Side-chain changes in a minibinder against an actinomycete cupin

The target was a quercetin dioxygenase-like cupin family protein from Actinomycetes, possibly a single domain of it. The site was a set of beta strands and neighbouring loops, mixing nonpolar side chains with charged ones.

Target sequence: MTEKTTSPVATGTTDWTPRDGAAPQAQRLLSGSGLTMVRISFRRGQILDEHRAPGPIFVQCLSGDIELDVDTSAGRETHRLPAGSVLHIEGSLRHRLTATDDSVVQVVLHRNVSGPAPS

Starting binder, 65 residues: NDDYDYYYPLKYSFMFDGKKIKVTAKINKKGDVEVEFKEEVSDSVIEEAKAVARIYYLLIYDPQQ

A model of the two together, with the target as the first chain:
């Protein structure tokens, strides 16, 4: 039988699994109703360059230190995310993450919510 | 049901050795990435462009859709 079997409970683990290169390593940890969770592992100096997500995102720095730049209607904001920090970004806003230390970040992507309309 | 069909192409740039590299990438549902550049680039740039494309694919597309 080939039907999709989905547990009501999804699990995942985080670890630091870096790659060499300018960009970090990213891996989907789990998918659940209305969300996907991604772990991103940075070596110090790696950059996840400017991009946007269609929906809102929650970002947590689990270890290390991340600098997050985000373009808002009022201008560019820079936010420091040391270990333990959390941040929420509305959908469709351009942002960039720069690791100022070897870091592990998890991101929750909201899949059923539209971001702010473009101006 | 169209695992070999491509998502819409991604256009982006990234910094490599102090130079801004512009790239068009397309990704199929199996995760195979093809990249295209406006100029000749090294193998290291090609590899990095594919890595960036895979990250953006993870961040944009819901695997359950």
């Amino acid at each position: 039988m080939t039907e999709k079997t989905t547990s009501p409970v999804a699990t995942g683990t985080t670890d630091w699994t870096p790659r060499d290169g300018a960009a970090p390593q990213a891996q989907r940890l789990l998918s659940g109703s209305g969300l996907t969770m991604v772990r991103i592992s940075f070596r110090r100096g790696q950059i996840l360059d400017e991009h946007r997500a269609p929906g809102p995102i929650f970002v947590q720095c689990l270890s290390g230190d991340i600098e997050l730049d985000v373009d808002t209607s009022a201008g560019r904001e820079t936010h420091r995310l040391p270990a333990g920090s959390v941040l929420h970004i509305e959908g469709s806003l351009r942002h960039r993450l720069t690791a100022t230390d070897d870091s592990v970040v998890q991101v929750v992507l909201h899949r059923n919510v539209s971001g702010p309309a473009p101006s | 049901n169209d695992d070999y069909d491509y998502y819409y192409p991604l256009k982006y740039s990234f910094m490599f050795d102090g130079k801004k590299i512009k790239v068009t990438a397309k990704i199929n549902k199996k995760g195979d990435v093809e990249v295209e550049f406006k100029e000749e680039v090294s193998d290291s740039v090609i590899e990095e462009a594919k890595a960036v494309a895979r990250i953006y694919y993870l961040l944009i597309y819901d695997p359950q859709q």

All structures and binding outcomes here were computed, and none was measured.

The starting binder met the target mainly through a helix. Binder E48 formed a salt bridge with target R19 and hydrogen bonds to the backbone of A22 and A23. Further along, binder I55, Y56, L58 and L59 covered a patch that included target A26, L48, H51 and L109. Each variant was built on the best design so far, called the reference, and compared with it.

Changing Y to F at position 56, in the helix, was predicted to render the binder more potent than the starting design. The tyrosine had rested against target L48 and H51 and hydrogen bonded to the backbone of D49 and E50. Phenylalanine kept the packing without those bonds, so the hydroxyl may not have repaid the cost of shedding its water. This variant became the reference.

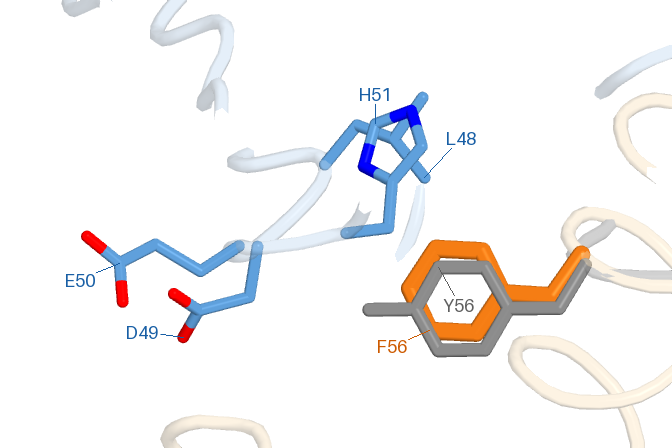
Y to F at binder position 56, with the old side chain gray, the new one orange, and target L48, D49, E50 and H51 blue. Here and below, any dashes link polar atoms that lie close in one sampled model; the description keeps to bonds found in a majority of the models.

Grafting I to L at position 60 and Q to P at position 65 onto the reference left its predicted grip about the same. Position 60 traded a backbone hydrogen bond to target R111 for glancing contacts, while position 65 stayed free of the target. Binder D62 gained a salt bridge with R111 and binder L58 lost contact with A26, so gains and losses may have cancelled. Neither change was kept.

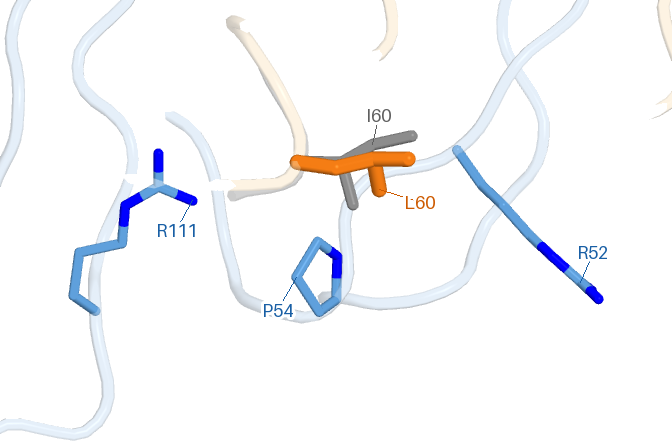
I to L at position 60, beside target R52, P54 and R111.

With E to Y at position 48, L to Q at position 59 and D to T at position 62 in place, the modelled engagement was far worse. The original residues had contacted target R19, the nonpolar pair V38 and L109, and R111, respectively. The variant could not be placed reliably on the target, so no single change could be blamed. It was discarded.

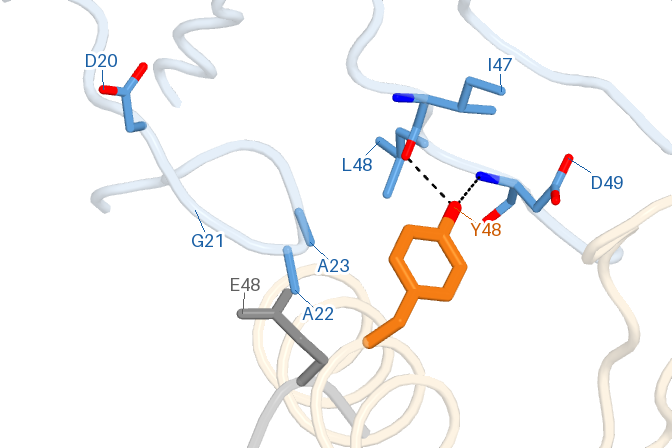
E to Y at position 48, with target D20 to A23 and I47 to D49.

According to the prediction, F to Y at position 14 made the binder worse at holding the target. In the binder's first strand, phenylalanine had only grazed target D49, whereas tyrosine lay against A22 and D49 and hydrogen bonded to the backbone of I47. The added contacts did not explain the decline, and F14 stayed.

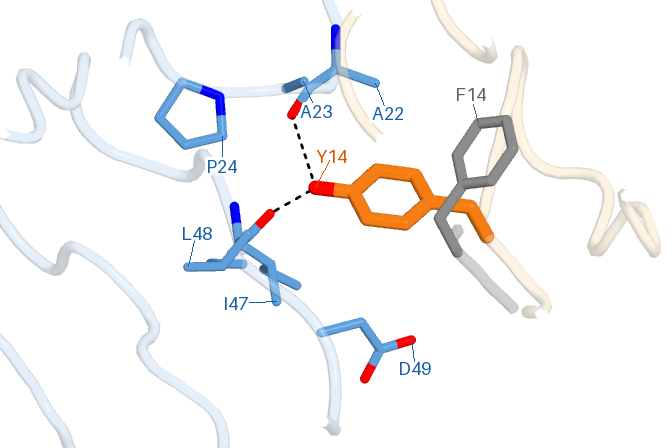
F to Y at position 14, near target A22, I47 and D49.

Within the binding helix, I to L at position 55 disfavored predicted binding. Both side chains touched target P24, A26 and L48, with small rearrangements elsewhere. The branching of isoleucine perhaps fitted this surface better, and it was retained.

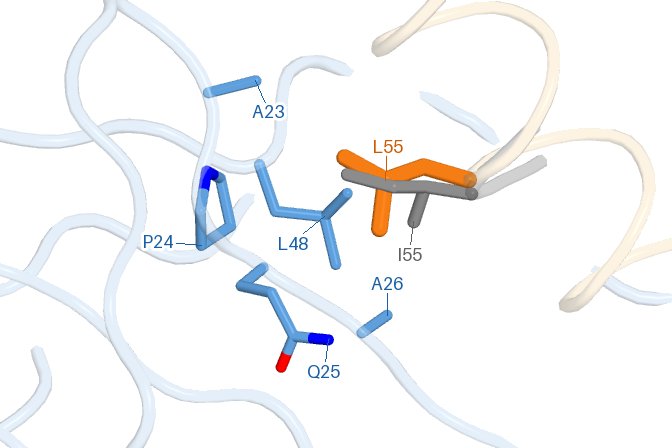
I to L at position 55, with target P24, A26 and L48.

Changing K to R at position 20 and Q to Y at position 64 was predicted to render the binder more potent. In the second strand, lysine had made no lasting contact, but arginine formed a salt bridge with target D49, despite the nearby positive charge of target R96. Position 64 lay against target S31 before and after. The new ion pair seemed the likelier cause, and both changes entered the reference.

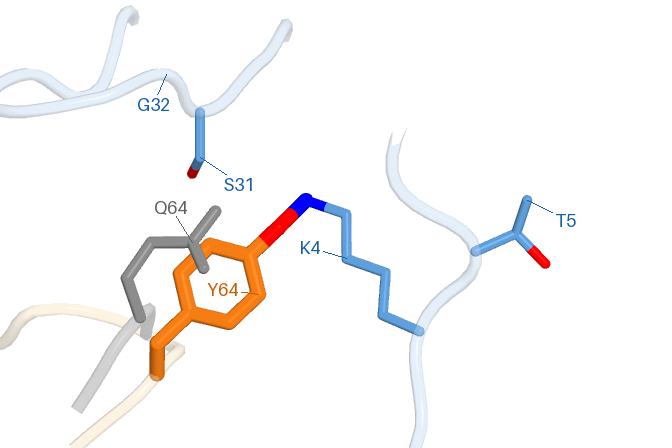
Q to Y at position 64, near target K4, T5, S31 and G32.

Grafting E to Y at position 48 alone onto the reference greatly loosened its predicted grip. Tyrosine reached the backbone of target I47 and D49 but gave up the salt bridge to R19 and the hydrogen bonds to A22 and A23. The binder shifted, and its R20 lost target D49. A carboxylate can pair with arginine while accepting backbone hydrogen bonds, a double role that tyrosine apparently could not fill. E48 stayed.

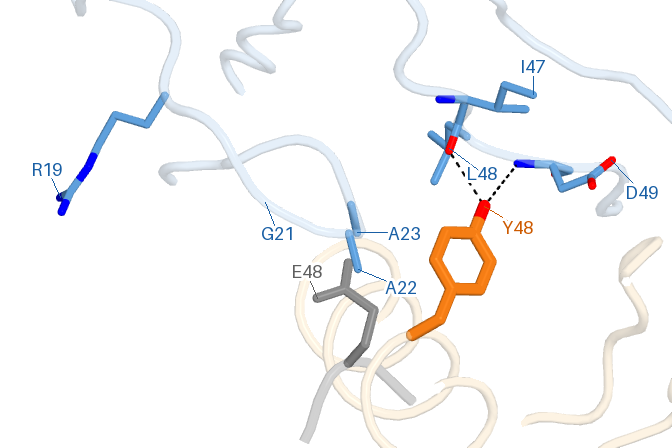
E to Y at position 48, among target R19, A22, A23, I47 and D49.

With F to H at position 56 and L to S at position 58 in place, the target was predicted to be engaged far worse. Binder F56 had covered target L48 and H51, and binder L58 had covered A26, Q27 and V38. No dependable bound arrangement emerged. Making both residues more polar probably undermined the helix's hydrophobic face, and the pair was dropped.

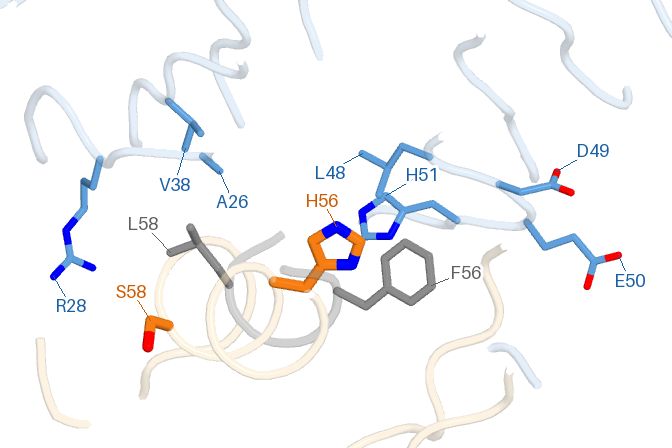
F to H at position 56 and L to S at position 58, with target A26, V38, L48 and H51.

According to the prediction, R to F at position 20 made the binder worse at holding the target. The salt bridge with target D49 gave way to a faint touch from an uncharged ring. This single change supported the inference that the ion pair mattered, and R20 stayed.

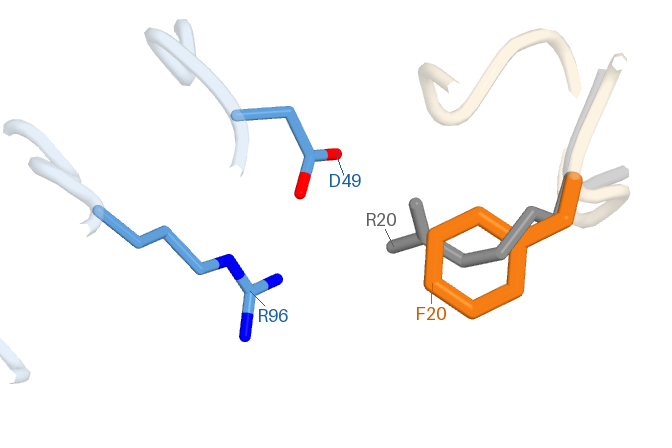
R to F at position 20, beside target D49 and R96.

Within the helix, A to Q at position 51 and I to K at position 60 had a roughly neutral influence on predicted binding. Alanine had scarcely reached target R19, while glutamine leaned on R19 and A23 and hydrogen bonded to the backbone of P24. Position 60 lost its backbone bond to target R111, possibly offsetting those gains. The reference was unchanged.

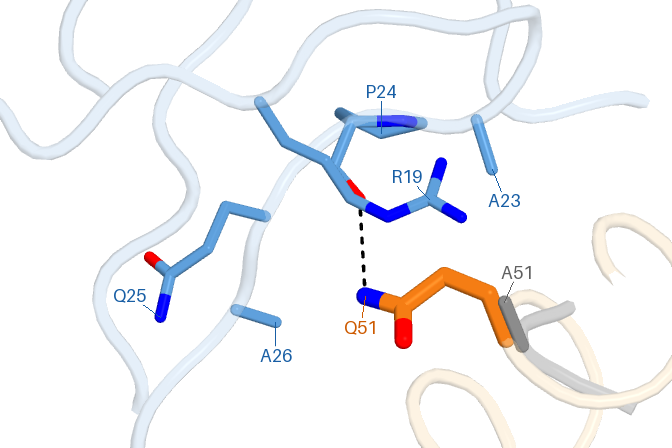
A to Q at position 51, near target R19, A23 and P24.

Changing R to K at position 20 and I to L at position 60 was predicted to render the binder less potent. Lysine lost the salt bridge with target D49 yet remained near the like charge of R96. Leucine kept the backbone bond to target R111 and had been tolerated earlier, which pointed to position 20, where arginine's longer reach and broader charged group may matter. Neither change was kept.

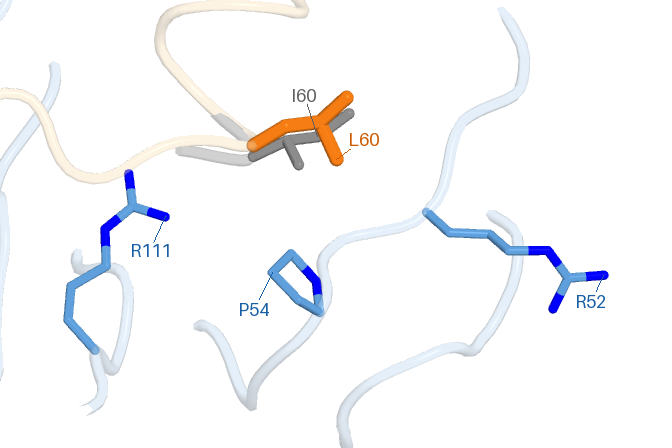
I to L at position 60, with target R52, P54 and R111.

Grafting M to I at position 15, A to V at position 51 and D to E at position 62 onto the reference improved its predicted grip. All three old residues had made only marginal contact. Now I15 packed against target I47 and D49, V51 rested on R19, and the longer acid E62 formed a salt bridge with R28. The binder shifted, so that its S13 hydrogen bonded to target D49 and its tail met L109 and P54, while its I55 left P24 and L48. The credit could not be divided, and all three changes were carried forward.

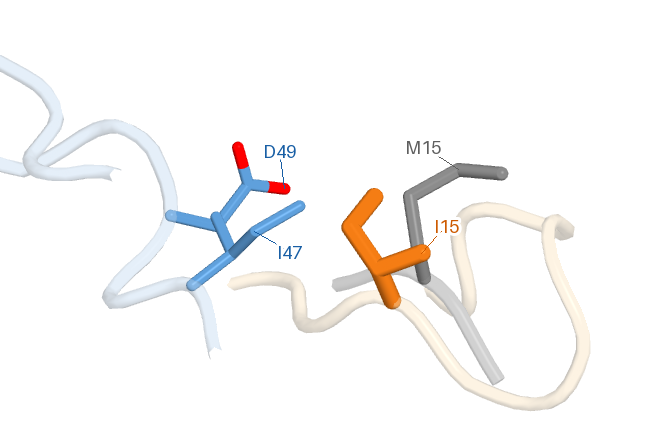
M to I at position 15, beside target I47 and D49.

With Y to W at position 7 and E to K at position 40 in place, the modelled engagement was better than the reference's. Both positions lay in binder loops and made no persistent contact with the target before or after, so the contacts offered no explanation. This variant became the reference.

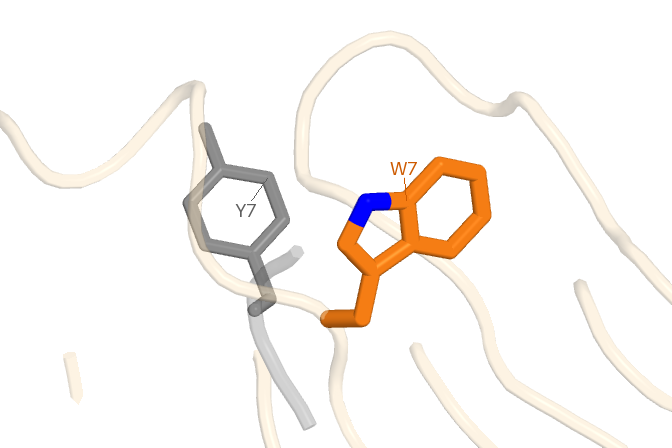
Y to W at position 7, with no target residue near enough to draw.

According to the prediction, V to D at position 51 and F to K at position 56 made the binder worse at holding the target. Aspartate gained a salt bridge with target R19. Lysine bonded to the backbone of target D49 and E50 and still touched H51, but no longer L48. Binder S13, I15 and Y64 also lost contacts. As with tyrosine at position 56, reaching that backbone seemed to bring no advantage, although the two changes were not separated. Both were dropped.

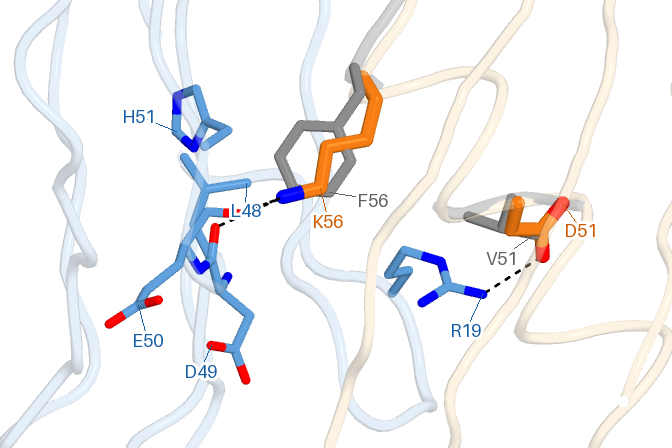
V to D at position 51 and F to K at position 56, with target R19 and L48 to H51.

Within the binding helix, L to I at position 59 had an essentially neutral influence on predicted binding. The side chain exchanged target V38 and L109 for H51, and binder I55 regained target P24. One set of packing contacts apparently substituted for another, and L59 remained.

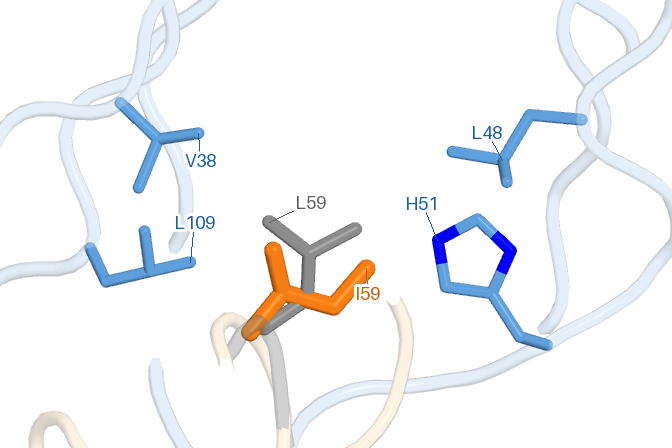
L to I at position 59, among target V38, L48, H51 and L109.

Changing V to R at position 51 and L to M at position 58 was predicted to render the binder less potent. Methionine kept leucine's contacts with target A26, Q27, R28 and V38. Arginine hydrogen bonded to the backbone of target A23 and P24 but brought a positive charge close to R19. Repulsion was a plausible cause, though a poorer methionine fit could not be excluded. The variant was set aside.

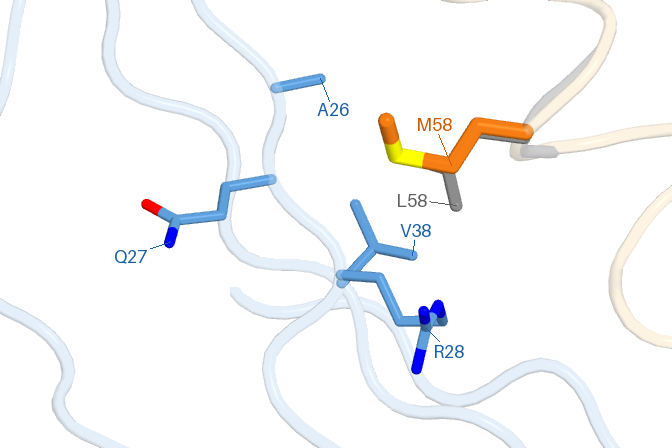
L to M at position 58, against target A26, Q27, R28 and V38.

The best design was the reference that had acquired W7 and K40, and it also carried I15, R20, V51, F56, E62 and Y64. It was predicted to bind far better than the start, with a confidently modelled interface.

Final binder: NDDYDYWYPLKYSFIFDGKRIKVTAKINKKGDVEVEFKEKVSDSVIEEAKVVARIFYLLIYEPYQ

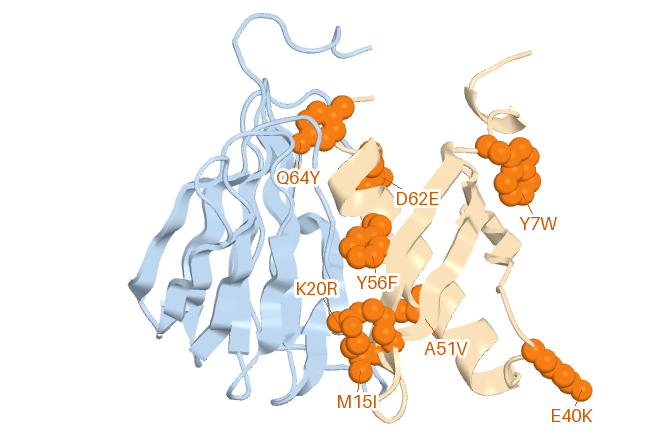
The final complex, with the target pale blue, the binder pale orange and the side chains that differ from the start as orange spheres.

Against this target, the predictions favored a helix anchored by glutamate at binder position 48, paired with target R19 and the backbone of A22 and A23. They favored a nonpolar face on that helix: isoleucine at 55 against target A26, phenylalanine at 56 against L48 and H51, leucine at 58 over A26 to R28 and V38, and leucine or isoleucine at 59. Beside the helix, they preferred arginine at binder position 20, reaching target D49. Binder I15, V51 and E62 were favored as a group, as were W7 and K40 away from the interface, while position 60 appeared tolerant. The predictions argued against tyrosine at binder positions 14 and 48 and, less directly, against polar residues on the nonpolar face or a positive charge next to target R19. Extra hydrogen bonds to the target's backbone were not in themselves a sign of better predicted binding.